We begin with an 87-residue minibinder, mostly helical, that lays a single short strand alongside a strand of its target, a metallopeptidase domain-containing protein. Every structure and every verdict on binding here comes from computation, with nothing measured in an experiment.

Here is the target: MSDYPLISQLKEASDYDKIFNLVKRTVEKTISRRRAGLSLVLTEIPNHIGAYFVEGGNNIYMNITILNAMKQLTTTKEEFNSFVYSILTHEYLHSLGYSEETLVRPLVKKICEEHFGPGHKTSTISSHELYSIYPKLRNLGPGRENNQNFKVIDNFDKSSMSYIG

And here is the starting design: SEFVKELEKVENSKEFKKFVEKNYRELWKFLKKNRKILEKLLNDEQKEALASFLAVQGGVDPYEIFSGDFAEIMLSIVKILLRELRR

Backbone model:
């Protein structure tokens, strides 16, 4: 018996849609809020930003340079998925109207600890500065914004579209 | 202003990272407003960092990740601006 039954689902998640399904379910269980209609866009963003959400919009933008670096720096699929889960939870909360970092960061930590346990990698990533956990990220330099080269993730937020009502 | 008074209290990159977490939008606006002044005072490395910081428009809700090196450069930019504005 596991006190944290969603860990196995995070380990086995094979795409961003499955990770995001966990994000939406865990957020809803903790704060009773949800939304639909979100898209994920991977694009070049300055490296002091891992992701962002434009207020009033429908897109989560994720830093493709940071994402690719994390694929190299994490050692297991679960570790990589934990990073993706943590950053998507952060931006999903922004999409629900929680704009203050001083409120969002503790809330992400609470959600991670409740659903994955305080020792799990989701909780570690949400509780510490990313560069302190993964210092080799500093090798990326400041980066740049490039609006011409982006990837829209076609199979994202599909679970919400299957709901009736 | 209260924003400038709080910013003046920041002494190191660790404090600066926490300040940015709390005050990202106001800092972005402050540096954007003063960009012309800064470009006259900054070296090439500082100019590149400033351009990177300002590249994403204000009004976004970011997941911020500041390296120690980037935070140190950005704090140096802030200190240059604060000294110039007191003159």
């Amino acid at each position: 018996m596991s006190d944290y039954p969603l860990i196995s689902q995070l380990k086995e998640a094979s795409d961003y849609d499955k990770i995001f399904n966990l994000v939406k379910r865990t957020v809803e269980k903790t704060i009773s809020r949800r939304r639909a209609g979100l898209s994920l866009v991977l694009t070049e963003i300055p490296n002091h930003i891992g992701a962002y959400f434009v207020e009033g919009g429908n897109n989560i933008y994720m830093n493709i340079t940071i994402l690719n670096a994390m694929k190299q720096l994490t050692t297991t699929k679960e570790e990589f998925n934990s990073f993706v889960y943590s950053i998507l939870t952060h931006e999903y909360l922004h999409s629900l109207g929680y704009s203050e970092e001083t409120l969002v960061r503790p809330l992400v930590k609470k959600i991670c600890e409740e659903h994955f346990g305080p020792g799990h990698k989701t909780s570690t990533i949400s509780s510490h500065e990313l560069y302190s956990i993964y210092p080799k990220l500093r090798n990326l330099g400041p980066g740049r914004e490039n609006n011409q080269n982006f990837k829209v993730i076609d199979n994202f937020d599909k679970s919400s579209m299957s709901y009736i009502g | 202003s209260e924003f400038v008074k709080e910013l003046e209290k920041v002494e190191n990159s660790k404090e600066f990272k926490k300040f940015v977490e709390k005050n990202y939008r106001e800092l972005w606006k402050f540096l954007k407003k003063n960009r012309k002044i800064l470009e006259k005072l900054l070296n090439d490395e500082q100019k590149e960092a400033l351009a990177s910081f300002l590249a994403v428009q204000g009004g976004v809700d970011p997941y911020e990740i500041f390296s120690g090196d980037f935070a140190e450069i950005m704090l140096s930019i802030v200190k240059i601006l604060l000294r110039e504005l007191r003159r």

Look first at the binder's strand, Val60 to Glu64. Its backbone hydrogen-bonds to the target's Gly50, Ala51 and Phe53, while its Tyr63 rests against the target's Ile87 and His90. In the following loop, binder Ile65 settles among target residues including Ile66, Leu130 and Tyr131. The binder's Phe53, Phe66 and Phe70 gather around the target's His48, and salt bridges tie binder Lys17, Arg25 and Asp69 to target Glu129, Glu55 and Arg138, respectively.

Each mutant is built on the best design so far, our baseline, and compared with it.

## V56P+I65F

The first mutant, V56P+I65F, ranks far lower, and we keep the starting design. Both positions lie in binder loops: Val56 covers the target's Pro46, Ile49 and Tyr52, and Ile65 occupies the pocket we just saw. The mutant has no reliable placement on the target. Proline may distort its loop, or phenylalanine may crowd the pocket, but we cannot separate the two.

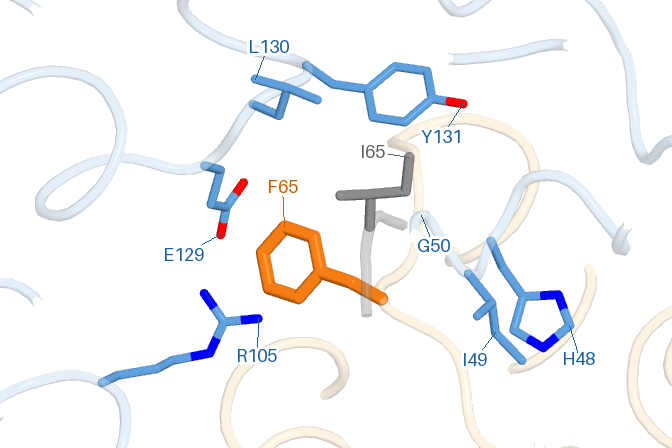
I65F is overlaid on the earlier pose near target His48, Ile49, Leu130 and Tyr131, with the old side chain gray, the new one orange and target residues blue. Only one of the repeated predictions is pictured each time, with dashes for its possible hydrogen bonds; the text counts only contacts that most of the models share.

## F66Y

F66Y is predicted to weaken binding, so it is dropped. In the binder's loop, Phe66 leans on the target's His48. Tyrosine adds only a hydroxyl, yet the binding arrangement becomes uncertain. Perhaps a polar group at the ring's tip is poorly accommodated.

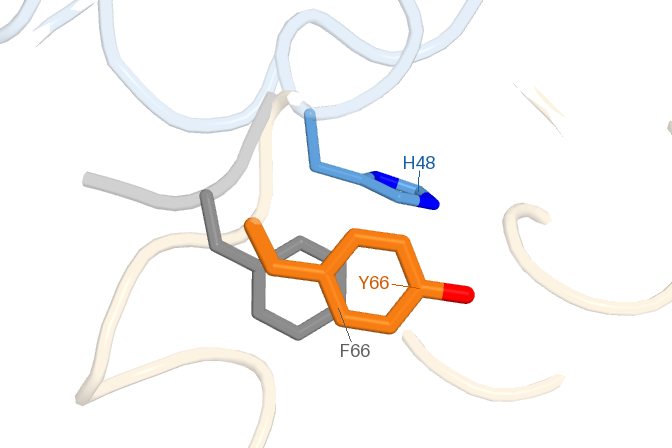
F66Y is shown beside the target's His48.

## E21Q+D61S

With E21Q+D61S, computed binding goes up, and we have a new baseline. Glu21, on the binder's second helix, sits close to the target's Glu129. Glutamine removes that like-charge pairing while still touching target Arg105. On the strand, Ser61 keeps the backbone hydrogen bond to target Phe53 and the contact with His94, though it loses Ser99. Elsewhere, binder Glu48 slips off target Pro142.

Both substitutions remove a negative charge, so reduced repulsion is a reasonable inference, although neither is tested alone.

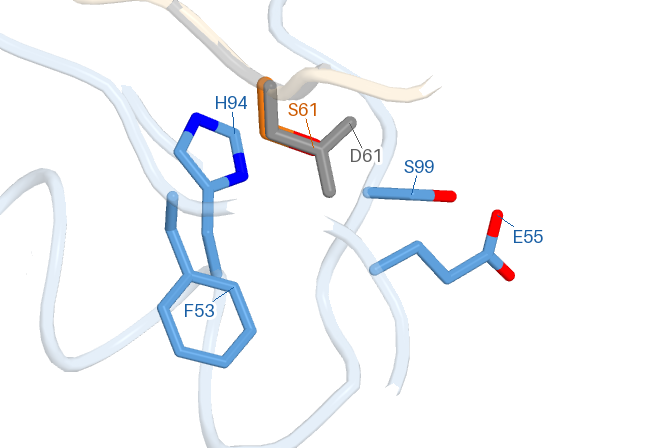
D61S appears with the target's Phe53, Glu55, His94 and Ser99.

## S52L+F53L

S52L+F53L sends computed binding sharply down and is discarded. We are now on the binder's third helix, where Ser52 only grazes the target's Pro46, His48, Pro142 and Gly143, and Phe53 lies against His48. No dependable pose emerges for the mutant. Leucine could be too bulky at the first position, or a poor substitute for a flat ring at the second.

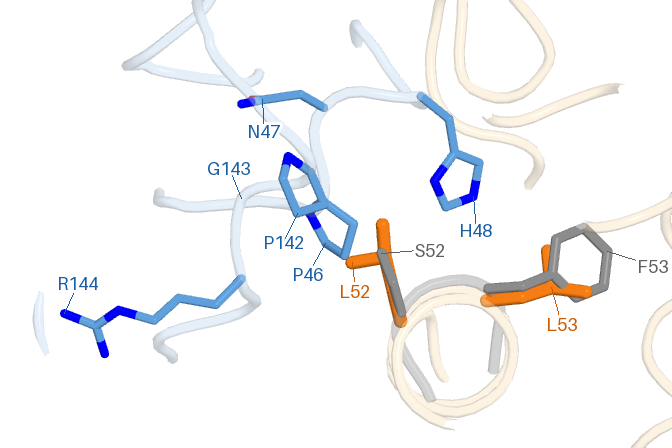
S52L+F53L is superimposed on the earlier pose, near target Pro46, His48, Pro142 and Gly143.

## S52R+F66S

S52R+F66S also ranks far below the baseline, which stays. A long, charged arginine replaces the small serine facing the target's loops, and binder position 66 loses the ring that meets target His48. Crowding and lost packing are both plausible, but the mutant's placement is too uncertain to tell.

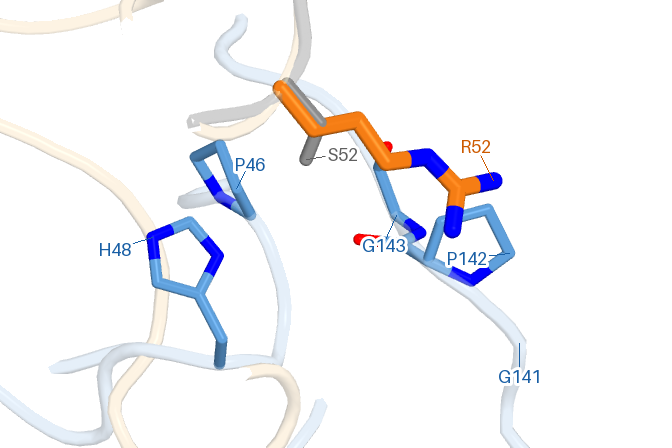
S52R is laid onto the earlier pose beside target Pro46, His48 and Gly141 to Gly143.

## K22L+S52M+S67Q

The triple mutant K22L+S52M+S67Q is predicted to weaken binding greatly, and we leave it behind. In the baseline, the binder's helical Lys22 touches target Thr102, and its loop residue Ser67 touches target Tyr131. The new contacts cannot be read with confidence. Notice that every mutant enlarging Ser52 has fared badly. That suggests limited room, though each carries other substitutions too.

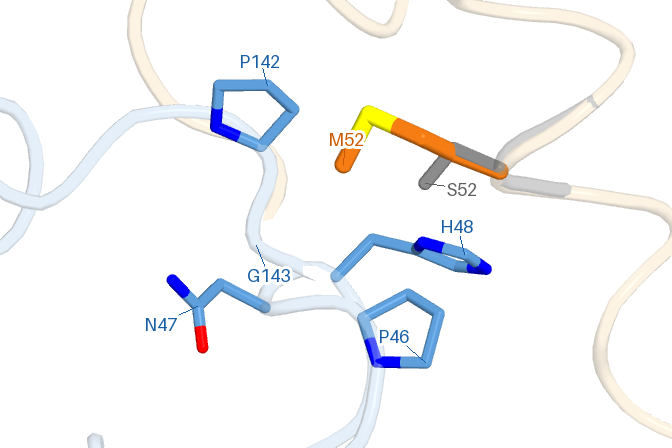
S52M is overlaid on the earlier pose among target Pro46, Asn47, His48, Pro142 and Gly143.

## K22N+Q57I

Computed binding goes down with K22N+Q57I, so neither substitution is kept. The shorter Asn22 scarcely reaches the target's Thr102, and in the binder's loop, Ile57 loses glutamine's faint contact with target Val54. Binder Gln21 gains a hydrogen bond to target Arg105, and binder Tyr24 now meets target Ile49. Those gains apparently fail to offset the lost packing or the cost of a possibly exposed isoleucine.

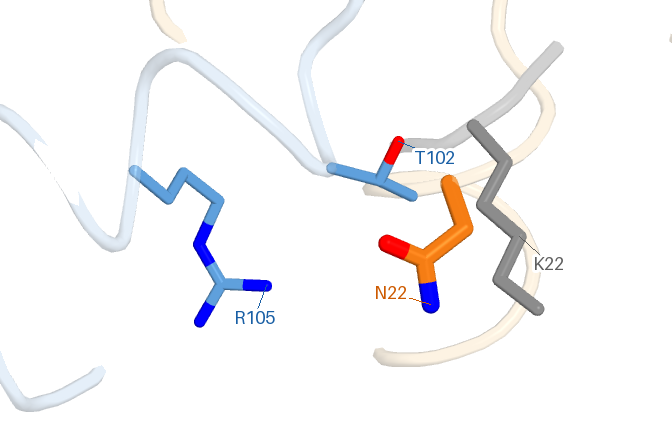
K22N is shown with the target's Thr102 and Arg105.

## Y63E+F70T

Y63E+F70T ranks much lower and is set aside. It removes both Tyr63's ring, which lies against target Ala51, Ile87 and His90, and Phe70's ring, which reaches from the fourth helix to target His48. Without a trustworthy pose, we can only infer that lost packing hurts, perhaps along with a new negative charge near the target's Glu91.

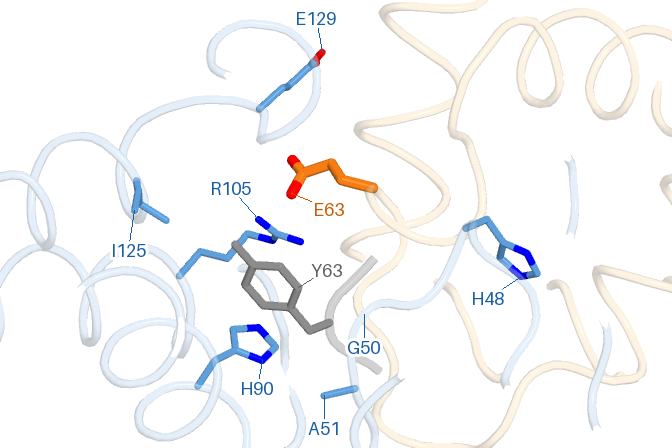
Y63E is placed on the earlier pose, with target residues including Gly50, Ala51, His90 and Arg105.

## Q57K+I65E

Q57K+I65E leaves computed binding about level, and the baseline is retained. Lys57 finds no lasting partner in place of the light contact with target Val54. Glu65 gives up isoleucine's packing against target His48, Ile49, Gly50 and Ile66, but keeps the backbone bond to His48 and stays against Leu130 and Tyr131. It adds a salt bridge to target Arg105, a hydrogen bond to Leu130's backbone and contact with Glu129. The backbone of binder Glu64 also bonds to Arg105. Polar interactions seem to repay the lost hydrophobic ones.

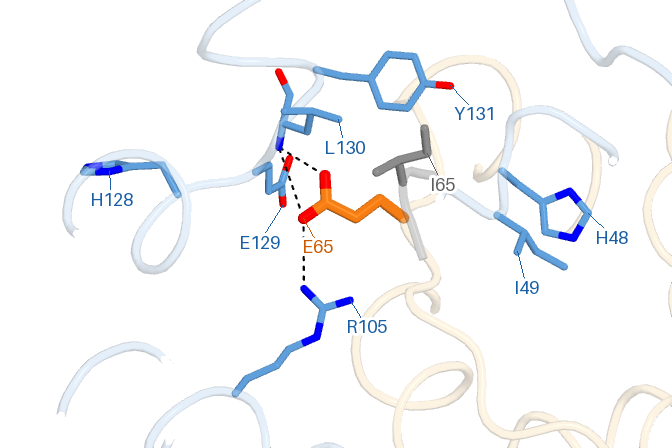
I65E appears among the target's His48, Arg105, Glu129, Leu130 and Tyr131.

## F53V

F53V alone causes a large fall in computed binding and is rejected. The binder loses a ring against the target's His48, and its position is no longer well defined. Here we can assign the effect to one substitution. Valine probably cannot reach as far, and its branching also suits a helix less well.

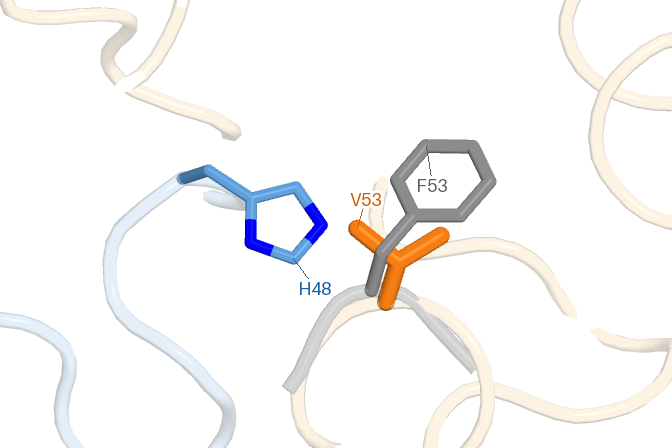
F53V is superimposed on the earlier pose next to target His48.

## Y63I

Y63I ranks lower, so tyrosine stays. Isoleucine preserves the strand's backbone bonds to target Gly50 and Ala51 and still touches Ile87 and His90. However, the packing on Ala51 goes, and the hydrogen bond to target Glu91 gives way to simple contact. A broad ring seems to fill this site better than a short, branched side chain.

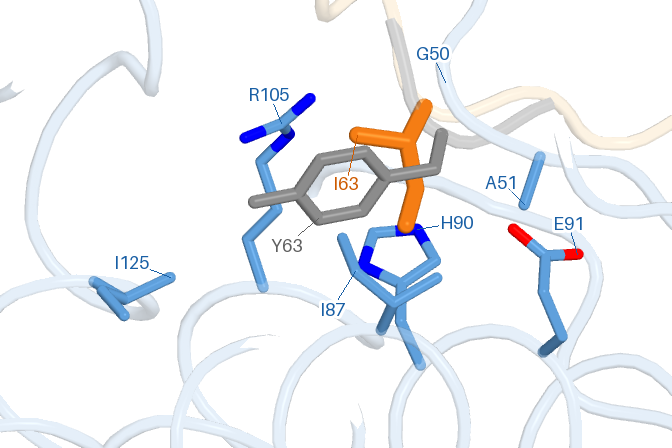
Y63I is shown with target Gly50, Ala51, Ile87, His90 and Glu91.

## K17Y+V60M

K17Y+V60M is predicted to weaken binding and is not carried forward. On the second helix, Tyr17 still touches the target's Glu129 but cannot make lysine's salt bridge. On the strand, Met60 keeps target Tyr52 and adds Val54, while binder Phe70 picks up target Pro142. The lost charge pair may outweigh this extra packing, though methionine could carry its own cost.

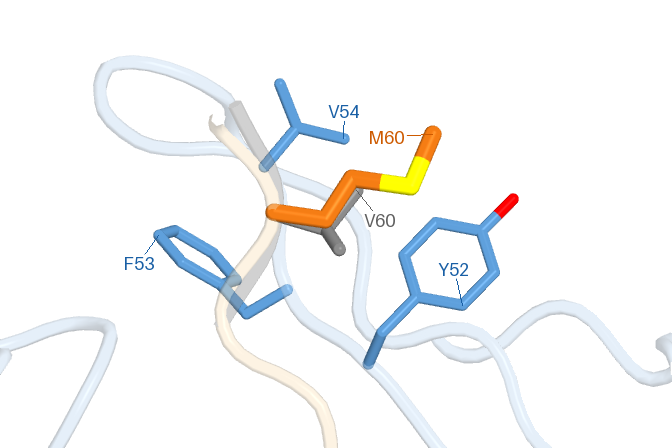
V60M lies beside the target's Tyr52, Phe53 and Val54.

## F66W

F66W is predicted to strengthen binding, and it joins the baseline. Tryptophan rests on the target's His48 just as phenylalanine does, so the contacts alone do not explain the gain. Recall that tyrosine ranks lower here. A wider ring system may cover the histidine better, whereas a hydroxyl adds polarity with little extra surface.

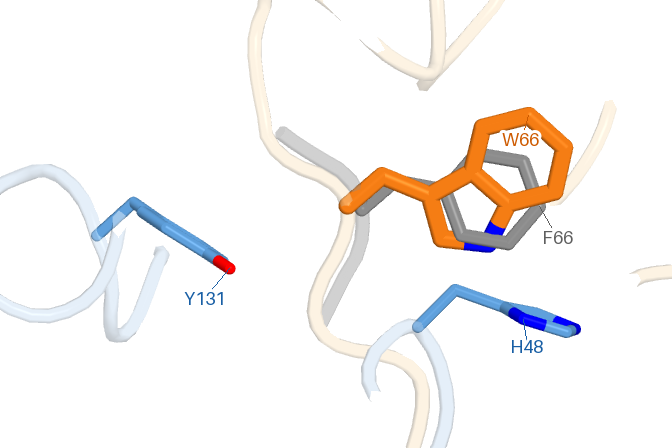
F66W appears with the target's His48 and Tyr131.

## E48V+G58P+E64W

E48V+G58P+E64W ranks far higher, and all three substitutions are carried forward. Before the change, Glu64 at the strand's end only brushes the target's His48, Glu101 and Arg105. Trp64 packs against His48, Ile49 and Glu101, with a backbone hydrogen bond to Arg105. Val48, on the third helix, touches target Pro142, as Glu48 again does in the preceding baseline. Loop position 58 has no steady partner as either glycine or proline.

The surroundings shift too. Binder Gln21 moves from target Arg105 to Glu101, Val60 gains target Val54, and Pro62's backbone bonds to target His94. Binder Lys22 and Tyr24 let go of target Thr102 and His48.

Replacing an acid near Glu101 with a ring is an appealing explanation, but proline may also stiffen the loop, and the credit belongs to the set.

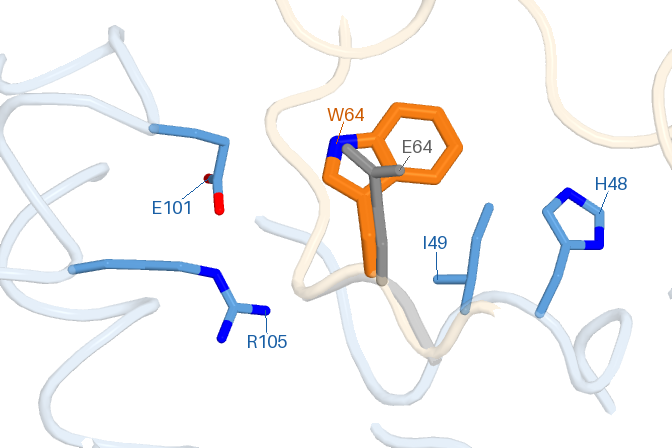
E64W is shown among target His48, Ile49, Glu101 and Arg105.

## Y24W+W64F

Computed binding rises with Y24W+W64F, making it the baseline. Position 24, on the second helix, has no persistent target contact before or after. Phe64 keeps tryptophan's partners and adds a backbone hydrogen bond to target Glu101. Binder Asp69 regains its salt bridge to target Arg138, and Tyr63's packing shifts from target Ala51 to Gly50. The smaller ring may seat the strand better, although Trp24 could contribute indirectly.

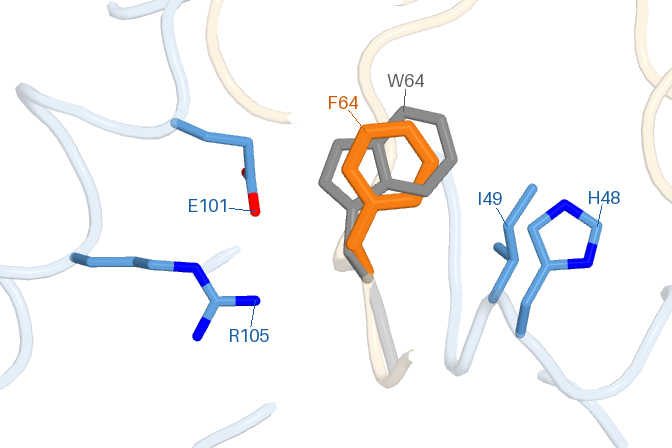
W64F appears beside target His48, Ile49, Glu101 and Arg105.

## V60I+S67Q

V60I+S67Q ranks far lower, and the baseline holds. Ile60 meets the same target residues as valine, Tyr52 and Val54. Gln67, however, leaves target Tyr131 for Asn47 and the backbone of Gly141. Binder Ile65 also loses Tyr131, and Phe64 loses its backbone bond to target Glu101. Glutamine may pull the loop out of place, though added bulk at position 60 could matter too.

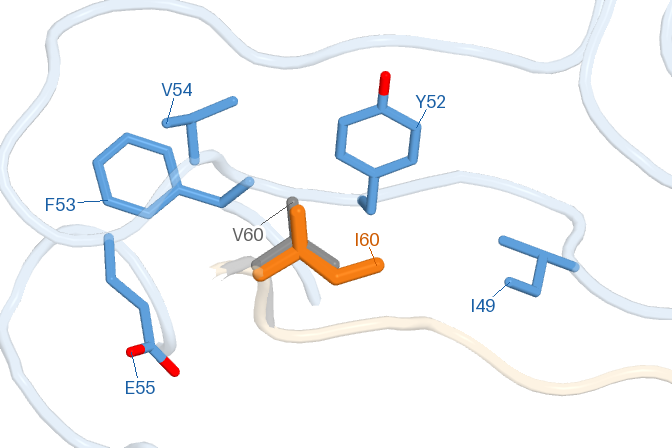
V60I is shown with target Ile49 and Tyr52 to Glu55.

## The resulting design

The best design overall is the Y24W+W64F mutant, which carries E21Q+Y24W+E48V+G58P+D61S+E64F+F66W relative to the start. It ranks far higher than the starting design, and its interface is confidently predicted.

Here is its sequence: SEFVKELEKVENSKEFKKFVQKNWRELWKFLKKNRKILEKLLNDEQKVALASFLAVQPGVSPYFIWSGDFAEIMLSIVKILLRELRR

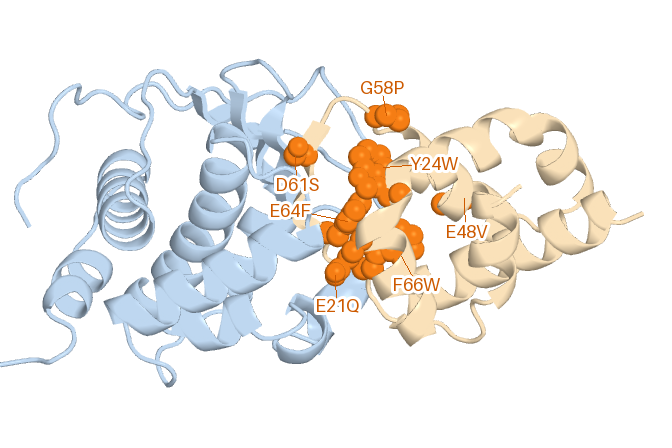
The whole final complex shows the target in pale blue and the binder in pale orange, with side chains that differ from the start as orange spheres.

So what does this target want? The predictions favor a binder whose backbone, from Gly59 to Ile65, pairs with the target between His48 and Glu55. Along that stretch, they favor tyrosine at 63, against target Ile87 and His90. With less certainty, since these were tested in combinations, they favor valine at 60, a small neutral residue at 61 and phenylalanine at 64. Isoleucine suits position 65, although glutamate with polar partners appears tolerable.

Around the target's His48, the predictions favor aromatic rings, most clearly the binder's Phe53 and Trp66, with Phe70 alongside. The best design also keeps small serines at 52 and 67, valine at 56, and the salt bridges from Lys17, Arg25 and Asp69.

On the binder, the predictions argue directly against valine at 53, isoleucine at 63 and tyrosine at 66. More tentatively, they discourage enlarging Ser52 or Ser67, giving up Lys17's charge, and leaving acidic side chains without a firm partner near the target's glutamates.